A binder at this site has to cover a greasy patch with charged edges. The target, UPF0102 protein HUU16_20355 from an Omnitrophica bacterium, presents a leucine-rich helix, with arginines, acidic residues and a stretch of loop around it. Burying the leucines pays only if the polar groups nearby keep either water or a suitable partner.

Target sequence: MVRRYLTGKGLAILEQNFHTPRGEIDLIARDEATLVFIEVKMRRGNAHGAPAEAVDGRKRRRMLLAALEYLSGFPDSCDCRFDVIALAVDPQGLARLDHFPNAFEATGEDLP

Starting binder, a 77-residue minibinder: MSEEDREFLELARLVARAYATAERRSESWESSVFRTIRKALTVFSIELEILPNVLRYRKNGKTVEISRRTGAIRILN

Predicted complex (target, then binder):
């Protein structure tokens, strides 16, 4: 489901379940010149609006470490961003997908 | 060496590698690679001092220096 969603949006999937000794990233995709580091999480219920705060702080730290490792080995100059995809399953077993681009930067601030 | 010290050293090493890659590619300081580096330093409460020959990382009174030329690591207390 998530992979089909991403390819339908025109993203090329580069890695799935990228792991390092220090962290992991669920999906790495490319949107033209931008690398997209993606956290996939399950939501409980069908509530609207699970914002960036839904990313566990421990998971965010592990994603940052893995992203730094990936960028260290990436051959080209690139931009990057961090997205969250939230999956929910309703009582009938139907899946819903919410995509939150720039979820780490949803607070609206670059670091000082 | 404690587990916390090991984690600090591993993070410093990783940041130094990312920094060296970005410098080699002549990335601007405003690039997303350097923004990601700054994000990581903030999240882990690490001070980074960029000196001509070393990157100096400081946390909780502990200091690690990584040579910009050779990658050699020096632990200072």
């Amino acid at each position: 489901m998530v992979r089909r969603y991403l390819t339908g949006k025109g993203l090329a999937i580069l890695e799935q379940n990228f792991h390092t000794p220090r962290g992991e990233i669920d999906l790495i995709a490319r949107d033209e010149a931008t690398l997209v580091f993606i956290e996939v999480k399950m939501r409980r219920g069908n509530a609207h609006g699970a914002p960036a705060e839904a990313v566990d702080g421990r998971k965010r730290r592990r994603m940052l470490l893995a992203a730094l490792e990936y960028l260290s080995g990436f051959p080209d100059s690139c931009d990057c961003r961090f997205d969250v995809i939230a999956l929910a399953v309703d009582p009938q077993g139907l899946a819903r997908l919410d995509h939150f681009p720039n979820a780490f930067e949803a607070t609206g601030e670059d670091l000082p | 060496m404690s587990e916390e010290d090991r984690e600090f050293l591993e993070l410093a090493r990783l940041v130094a590698r990312a920094y060296a890659t970005a410098e080699r590619r002549s990335e601007s300081w405003e690039s997303s690679v350097f923004r990601t580096i700054r994000k990581a330093l903030t999240v882990f409460s690490i001070e980074l001092e960029i000196l001509p020959n070393v990157l100096r990382y400081r946390k909780n009174g502990k200091t690690v220096e990584i040579s910009r030329r050779t990658g050699a690591i020096r632990i200072l207390n």

All structures and binding effects here are model predictions, not experimental findings. Each design makes substitutions in the incumbent, the best binder so far, and is compared with it.

## Design 1: R17L

With R17L, the binder is predicted to bind the target less readily. R17, on binder helix 1, forms a salt bridge with target E69, though it also lies near the like-charged target R22. With leucine, the model finds no reliable placement for the binder. The salt bridge probably outweighs any repulsion.

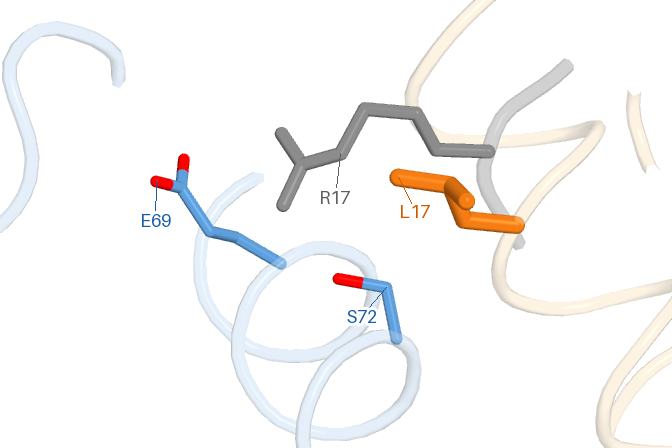
R17L beside target E69 and S72, with the old side chain gray, the new one orange and target residues blue. Here and below, any dashes link polar atoms that lie close in one sampled model; the description keeps to bonds found in a majority of the models.

## Design 2: R25K/R38Q

Of the incumbent and the R25K/R38Q variant, the better predicted binder is the incumbent. Binder R25, on helix 1, hydrogen-bonds to the backbone of target F74 and D76, while binder R38, on helix 2, only grazes target L111 and P112. The variant's binding mode is uncertain. Lysine keeps the charge but lacks arginine's broad array of hydrogen-bond donors, a plausible cause, although R38Q may contribute.

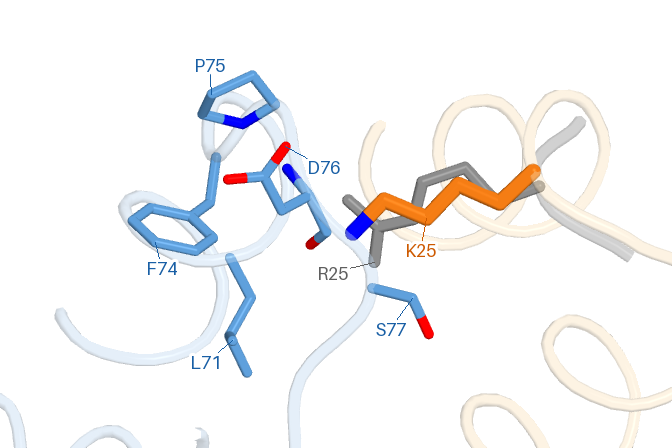
R25K, laid onto the earlier pose, with target L71 and F74 to S77.

## Design 3: F44V

From what the model says, F44V likely enhances binding greatly. On binder helix 2, valine lies against target R61 and L65 just as phenylalanine does, and binder A18 now meets target L68. The ring may be too bulky here, with the smaller hydrophobe letting the helices settle more closely. This variant becomes the incumbent.

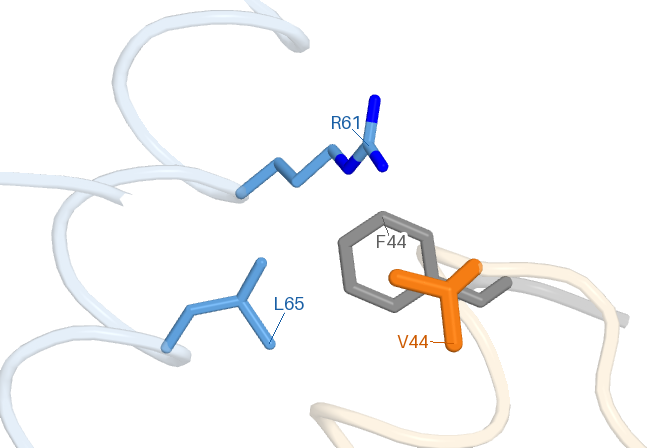
F44V against target R61 and L65.

## Design 4: R25S

With R25S, the binder is expected to bind less readily. Arginine runs along target P75, D76 and S77 and hydrogen-bonds to the loop backbone, whereas serine just brushes target S77. Hydrogen bonds from binder A18 to target S72 and from binder S32 to target D79 also disappear. Serine seems too short to anchor this end of the interface.

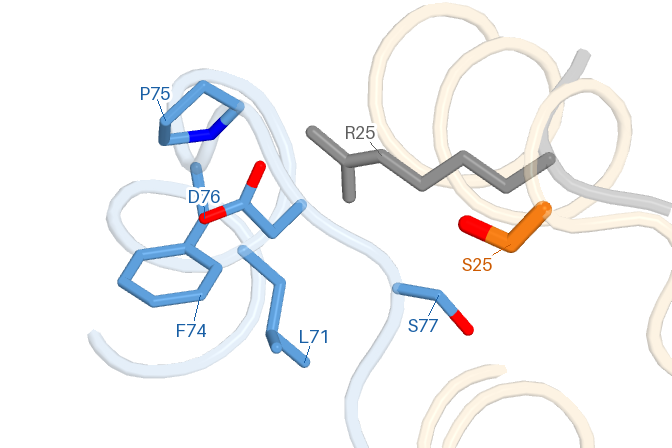
R25S with target L71 and F74 to S77.

## Design 5: R17M/A18E

Between the incumbent and R17M/A18E, the prediction favors the incumbent by a wide margin. In the incumbent, binder R17 pairs with target E69, and binder A18 rests on target L68 with a backbone hydrogen bond to target S72. The variant cannot be placed with confidence. Methionine cannot form the salt bridge, and glutamate brings charge to a hydrophobic contact, so either could be responsible.

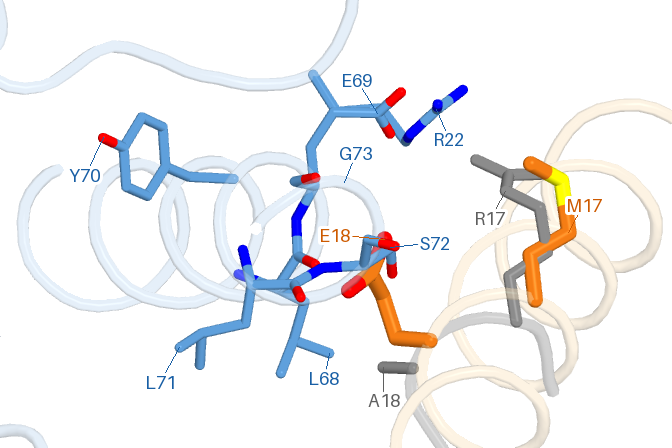
R17M/A18E, laid onto the earlier pose, with target R22 and L68 to G73.

## Design 6: V43A

V43A likely has no effect on binding, according to the model. Binder V43, on helix 2, covers target R61 and L64, and alanine keeps only the R61 contact. Valine's extra reach appears to add little. The incumbent stays.

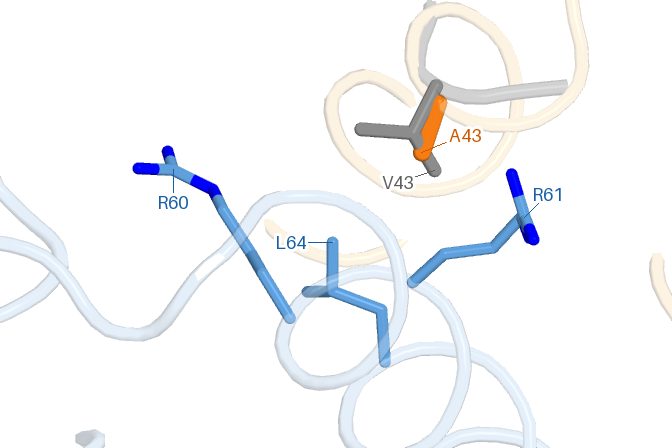
V43A near target R60, R61 and L64.

## Design 7: A18R/A40G

Carrying A18R/A40G, the binder is predicted to bind far less readily. Both binder alanines, one from each helix, sit on target L68, and the variant has no dependable modelled pose. Arginine may crowd that leucine, while glycine removes a methyl group and tends to loosen a helix. The two effects cannot be separated.

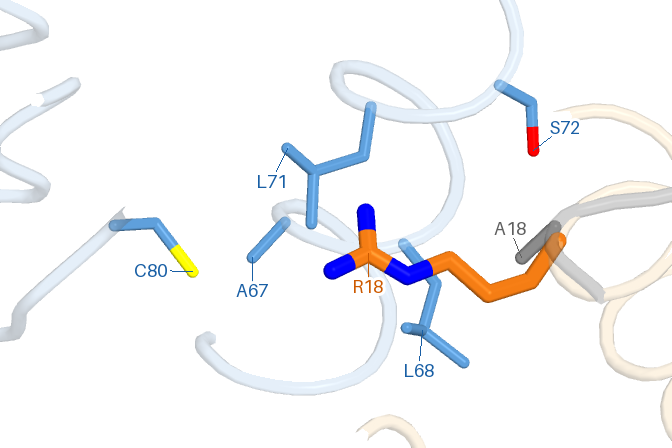
A18R, laid onto the earlier pose, with target A67, L68, L71, S72 and C80.

## Design 8: T21A/K39A

Of the incumbent and the T21A/K39A variant, the better predicted binder is the variant. On binder helix 1, A21 still touches target S72 but lacks threonine's hydrogen bond to its backbone. On helix 2, A39 still touches target L64 but gives up lysine's salt bridge to target E105. Binder L11 gains contact with target R22, while hydrogen bonds from binder A18 to target S72 and binder E27 to target S77 go.

These lost polar contacts do not explain the gain. Alanine's compactness and preference for helices may help, but neither substitution can be credited alone. Both join F44V in the new incumbent.

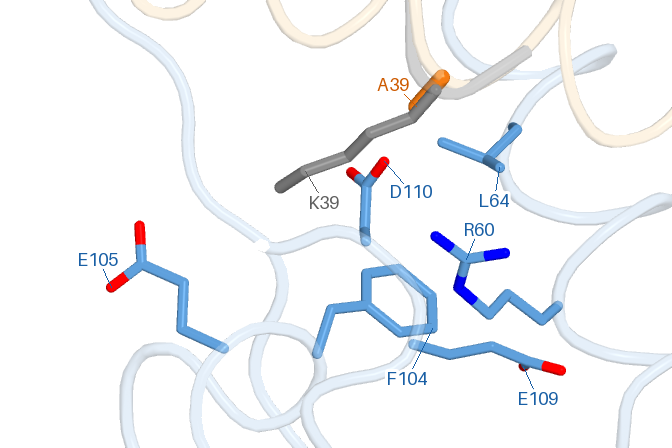
K39A with target R60, L64, F104, E105, E109 and D110.

## Design 9: V43A

On the new incumbent, the model suggests that V43A leaves binding about the same. Alanine again keeps target R61 and loses target L64, and the salt bridge from binder E7 to target R61 also drops out. Neither lost contact looks essential.

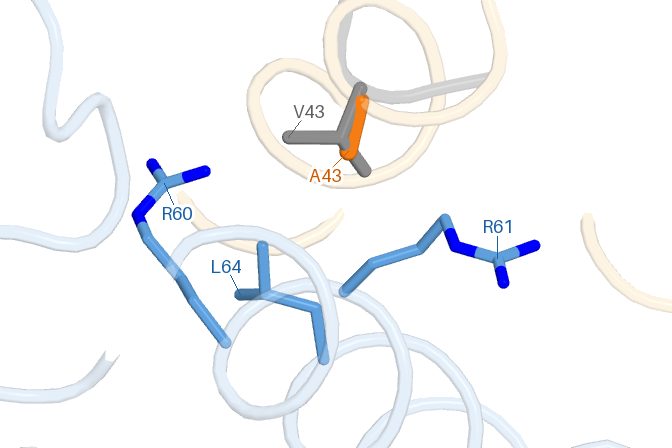
V43A beside target R60, R61 and L64.

## Design 10: L11E

With L11E, the binder is expected to bind much as before. On binder helix 1, leucine lies against target R22 and L65, whereas glutamate forms a salt bridge with target R61. Binder E10 loses target R22, and binder R17 comes near that arginine and gains a hydrogen bond to target S72. The new polar contacts may roughly repay the lost ones.

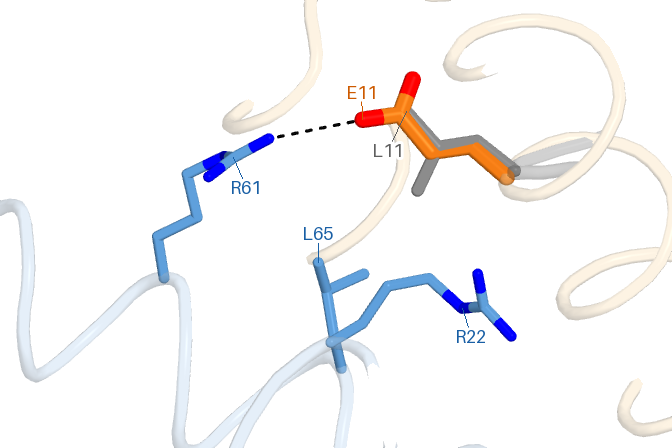
L11E among target R22, R61 and L65.

## Design 11: E10A

Of the incumbent and the E10A variant, neither is the better predicted binder. Binder E10, on helix 1, forms a salt bridge with target R22. Alanine hardly reaches that residue, and binder L11 loses touch with it too. This charge pair is probably worth little, as is common where water competes for both partners.

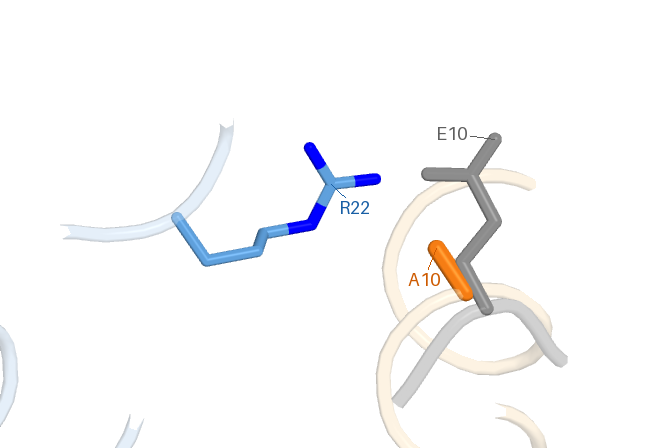
E10A next to target R22.

## Design 12: V43A/N60D

The model indicates that V43A/N60D likely has no effect on binding. Binder A43 once more touches target R61 without L64, and binder E7 loses its salt bridge to target R61. Binder position 60 lies in a loop with no persistent target contact as either asparagine or aspartate, which fits the unchanged result.

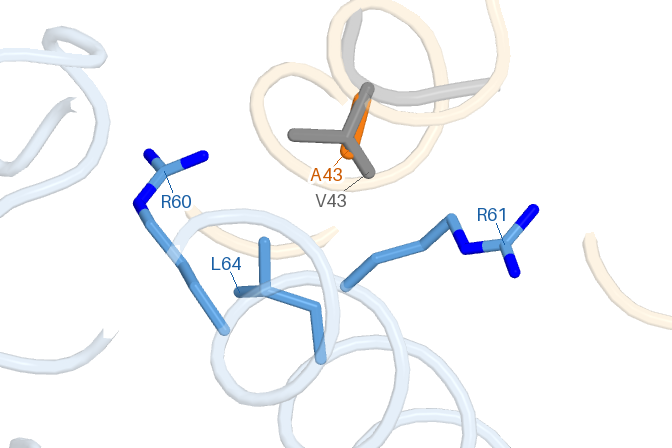
V43A with target R60, R61 and L64.

## Design 13: A18F

With A18F, the binder is predicted to bind far less readily. Alanine sits on target L68, but phenylalanine lies on target L71 and S72 instead. Binder L11 and L14 both leave target L65, and binder E7 leaves target R61. Binder T42 and V43 pick up target G108 and L111, apparently a poor exchange. Since even a hydrophobic replacement fares badly, size is the likely problem, as it may be for glutamate and arginine here.

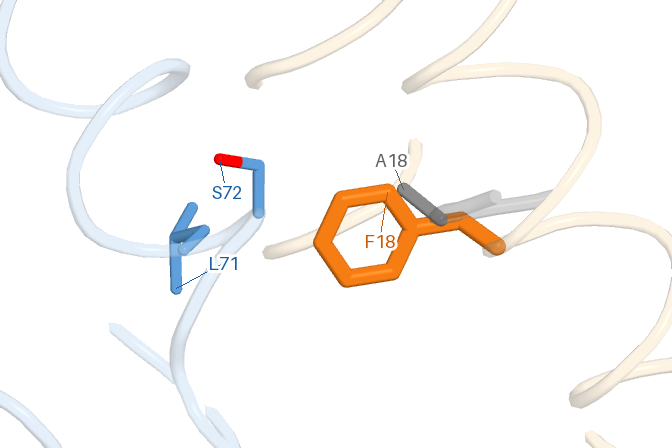
A18F with target L71 and S72, the old binder laid onto the new pose.

## Design 14: V15W/R35N

Of the incumbent and V15W/R35N, the incumbent is by far the better predicted binder. Binder position 15, on helix 1, only skims target L68 as either residue. On helix 2, binder R35 grazes target E105 and D110, and asparagine grazes target A106.

The larger changes are elsewhere: binder E7, E10 and L11 lose target R61, R22 and L65 respectively, while binder A18, E27 and V33 gain packing against target S72, S77 and D79. Tryptophan's bulk may displace helix 1, but R35N could share the blame.

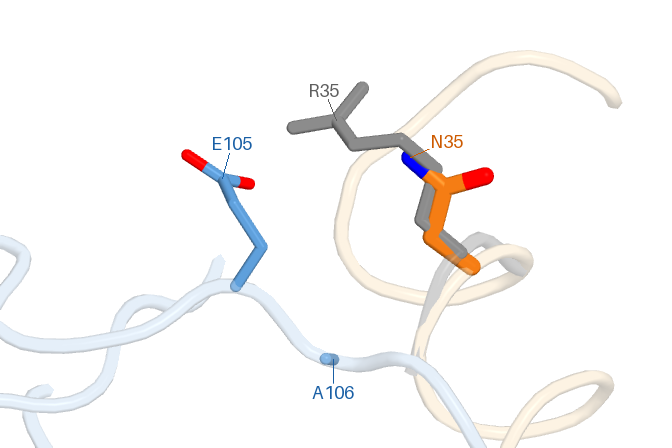
R35N near target E105 and A106.

## Design 15: L11E/N53D

From what the model says, L11E/N53D likely leaves binding unchanged. Binder E11 again trades packing on target R22 and L65 for a salt bridge with target R61. Binder loop position 53 makes no lasting contact before or after, and the result matches L11E alone.

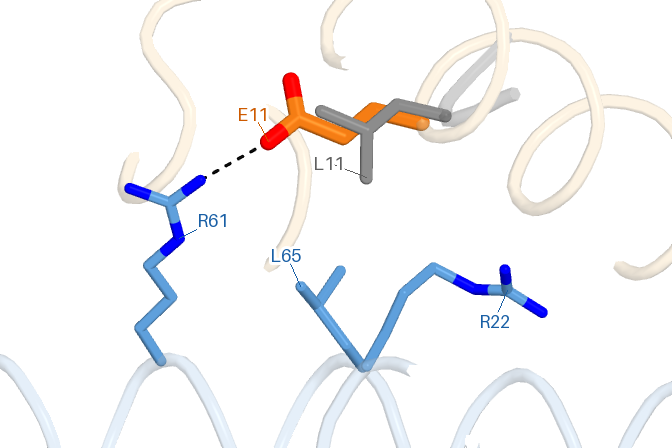
L11E with target R22, R61 and L65.

## Design 16: R25Y

Given R25Y, the binder is expected to bind much less readily. Arginine hydrogen-bonds to the backbone of target L71, F74 and D76, whereas tyrosine lies against target C78 and D79. The binder shifts: its L14 and R17 move onto target S72, while its L11 and L14 leave target L65. Together with the serine and lysine variants, this suggests that arginine's reach and guanidinium group hold the binder in register.

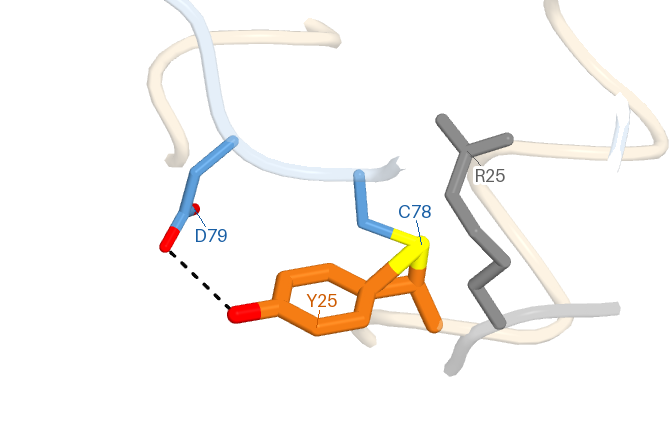
R25Y with target C78 and D79, the old binder laid onto the new pose.

## Design 17: L14W

Between the incumbent and L14W, the prediction strongly favors the incumbent. Binder L14, on helix 1, nests among target L65, L68 and E69. Tryptophan keeps target E69 but exchanges the leucines for target R22 and S72. Binder L11 also loses target L65, and binder E27 comes close to the like-charged target D79. The indole seems too large for the space leucine fills.

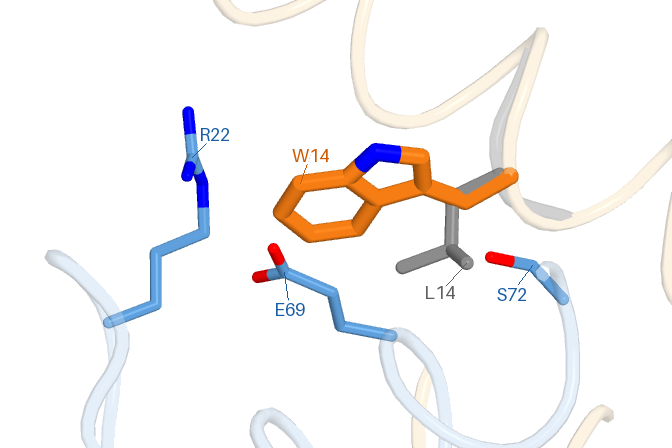
L14W with target R22, E69 and S72, the old binder laid onto the new pose.

## Design 18: E10M

By the model's account, E10M likely has no effect on binding. Methionine keeps glutamate's packing against target R22 without the salt bridge, and binder T42 gains contact with target G108. As with E10A, the charge appears dispensable.

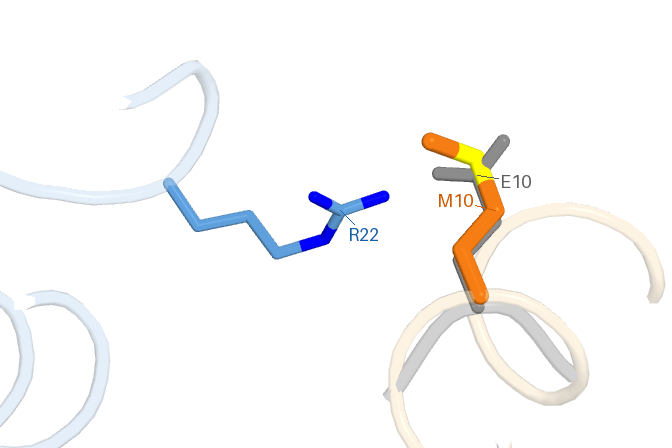
E10M against target R22.

## What this target wants from a binder

The best design overall is design 8, which carries T21A/K39A/F44V and is predicted to bind far better than the starting binder, with a confidently modelled interface.

Final sequence: MSEEDREFLELARLVARAYAAAERRSESWESSVFRTIRAALTVVSIELEILPNVLRYRKNGKTVEISRRTGAIRILN

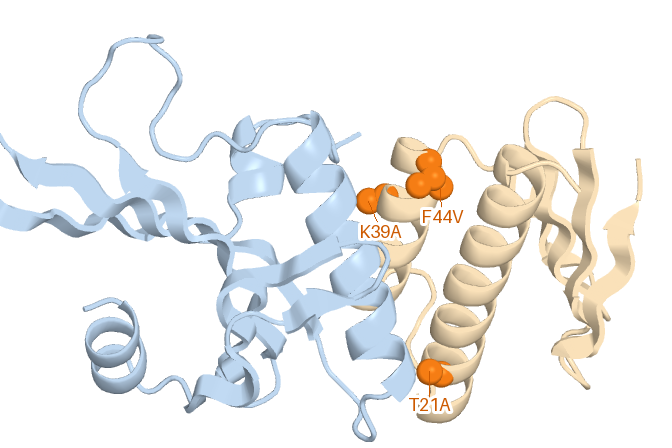
The final complex, with the target pale blue, the binder pale orange and side chains that differ from the start as orange spheres.

The predictions favor compact hydrophobic side chains over target L64, L65 and L68. On the binder, that means leucine at 14, alanine at 18 and valine rather than phenylalanine at 44. Alanines at 21 and 39 are favored as a pair. Binder I37 and A40 also cover target L68, though neither is tested alone.

The predictions also favor two binder arginines: R17, paired with target E69, and R25, hydrogen-bonded to the backbone of target L71, F74 and D76. Other positions are more forgiving, with binder position 10 accepting alanine or methionine, 11 glutamate and 43 alanine, all without predicted gain.

The main things to avoid are replacing either arginine and putting large rings at binder positions 14, 18 or 44, and possibly 15. In the modelled complexes, a close fit to the target's leucines appears to matter more than added bulk or peripheral salt bridges.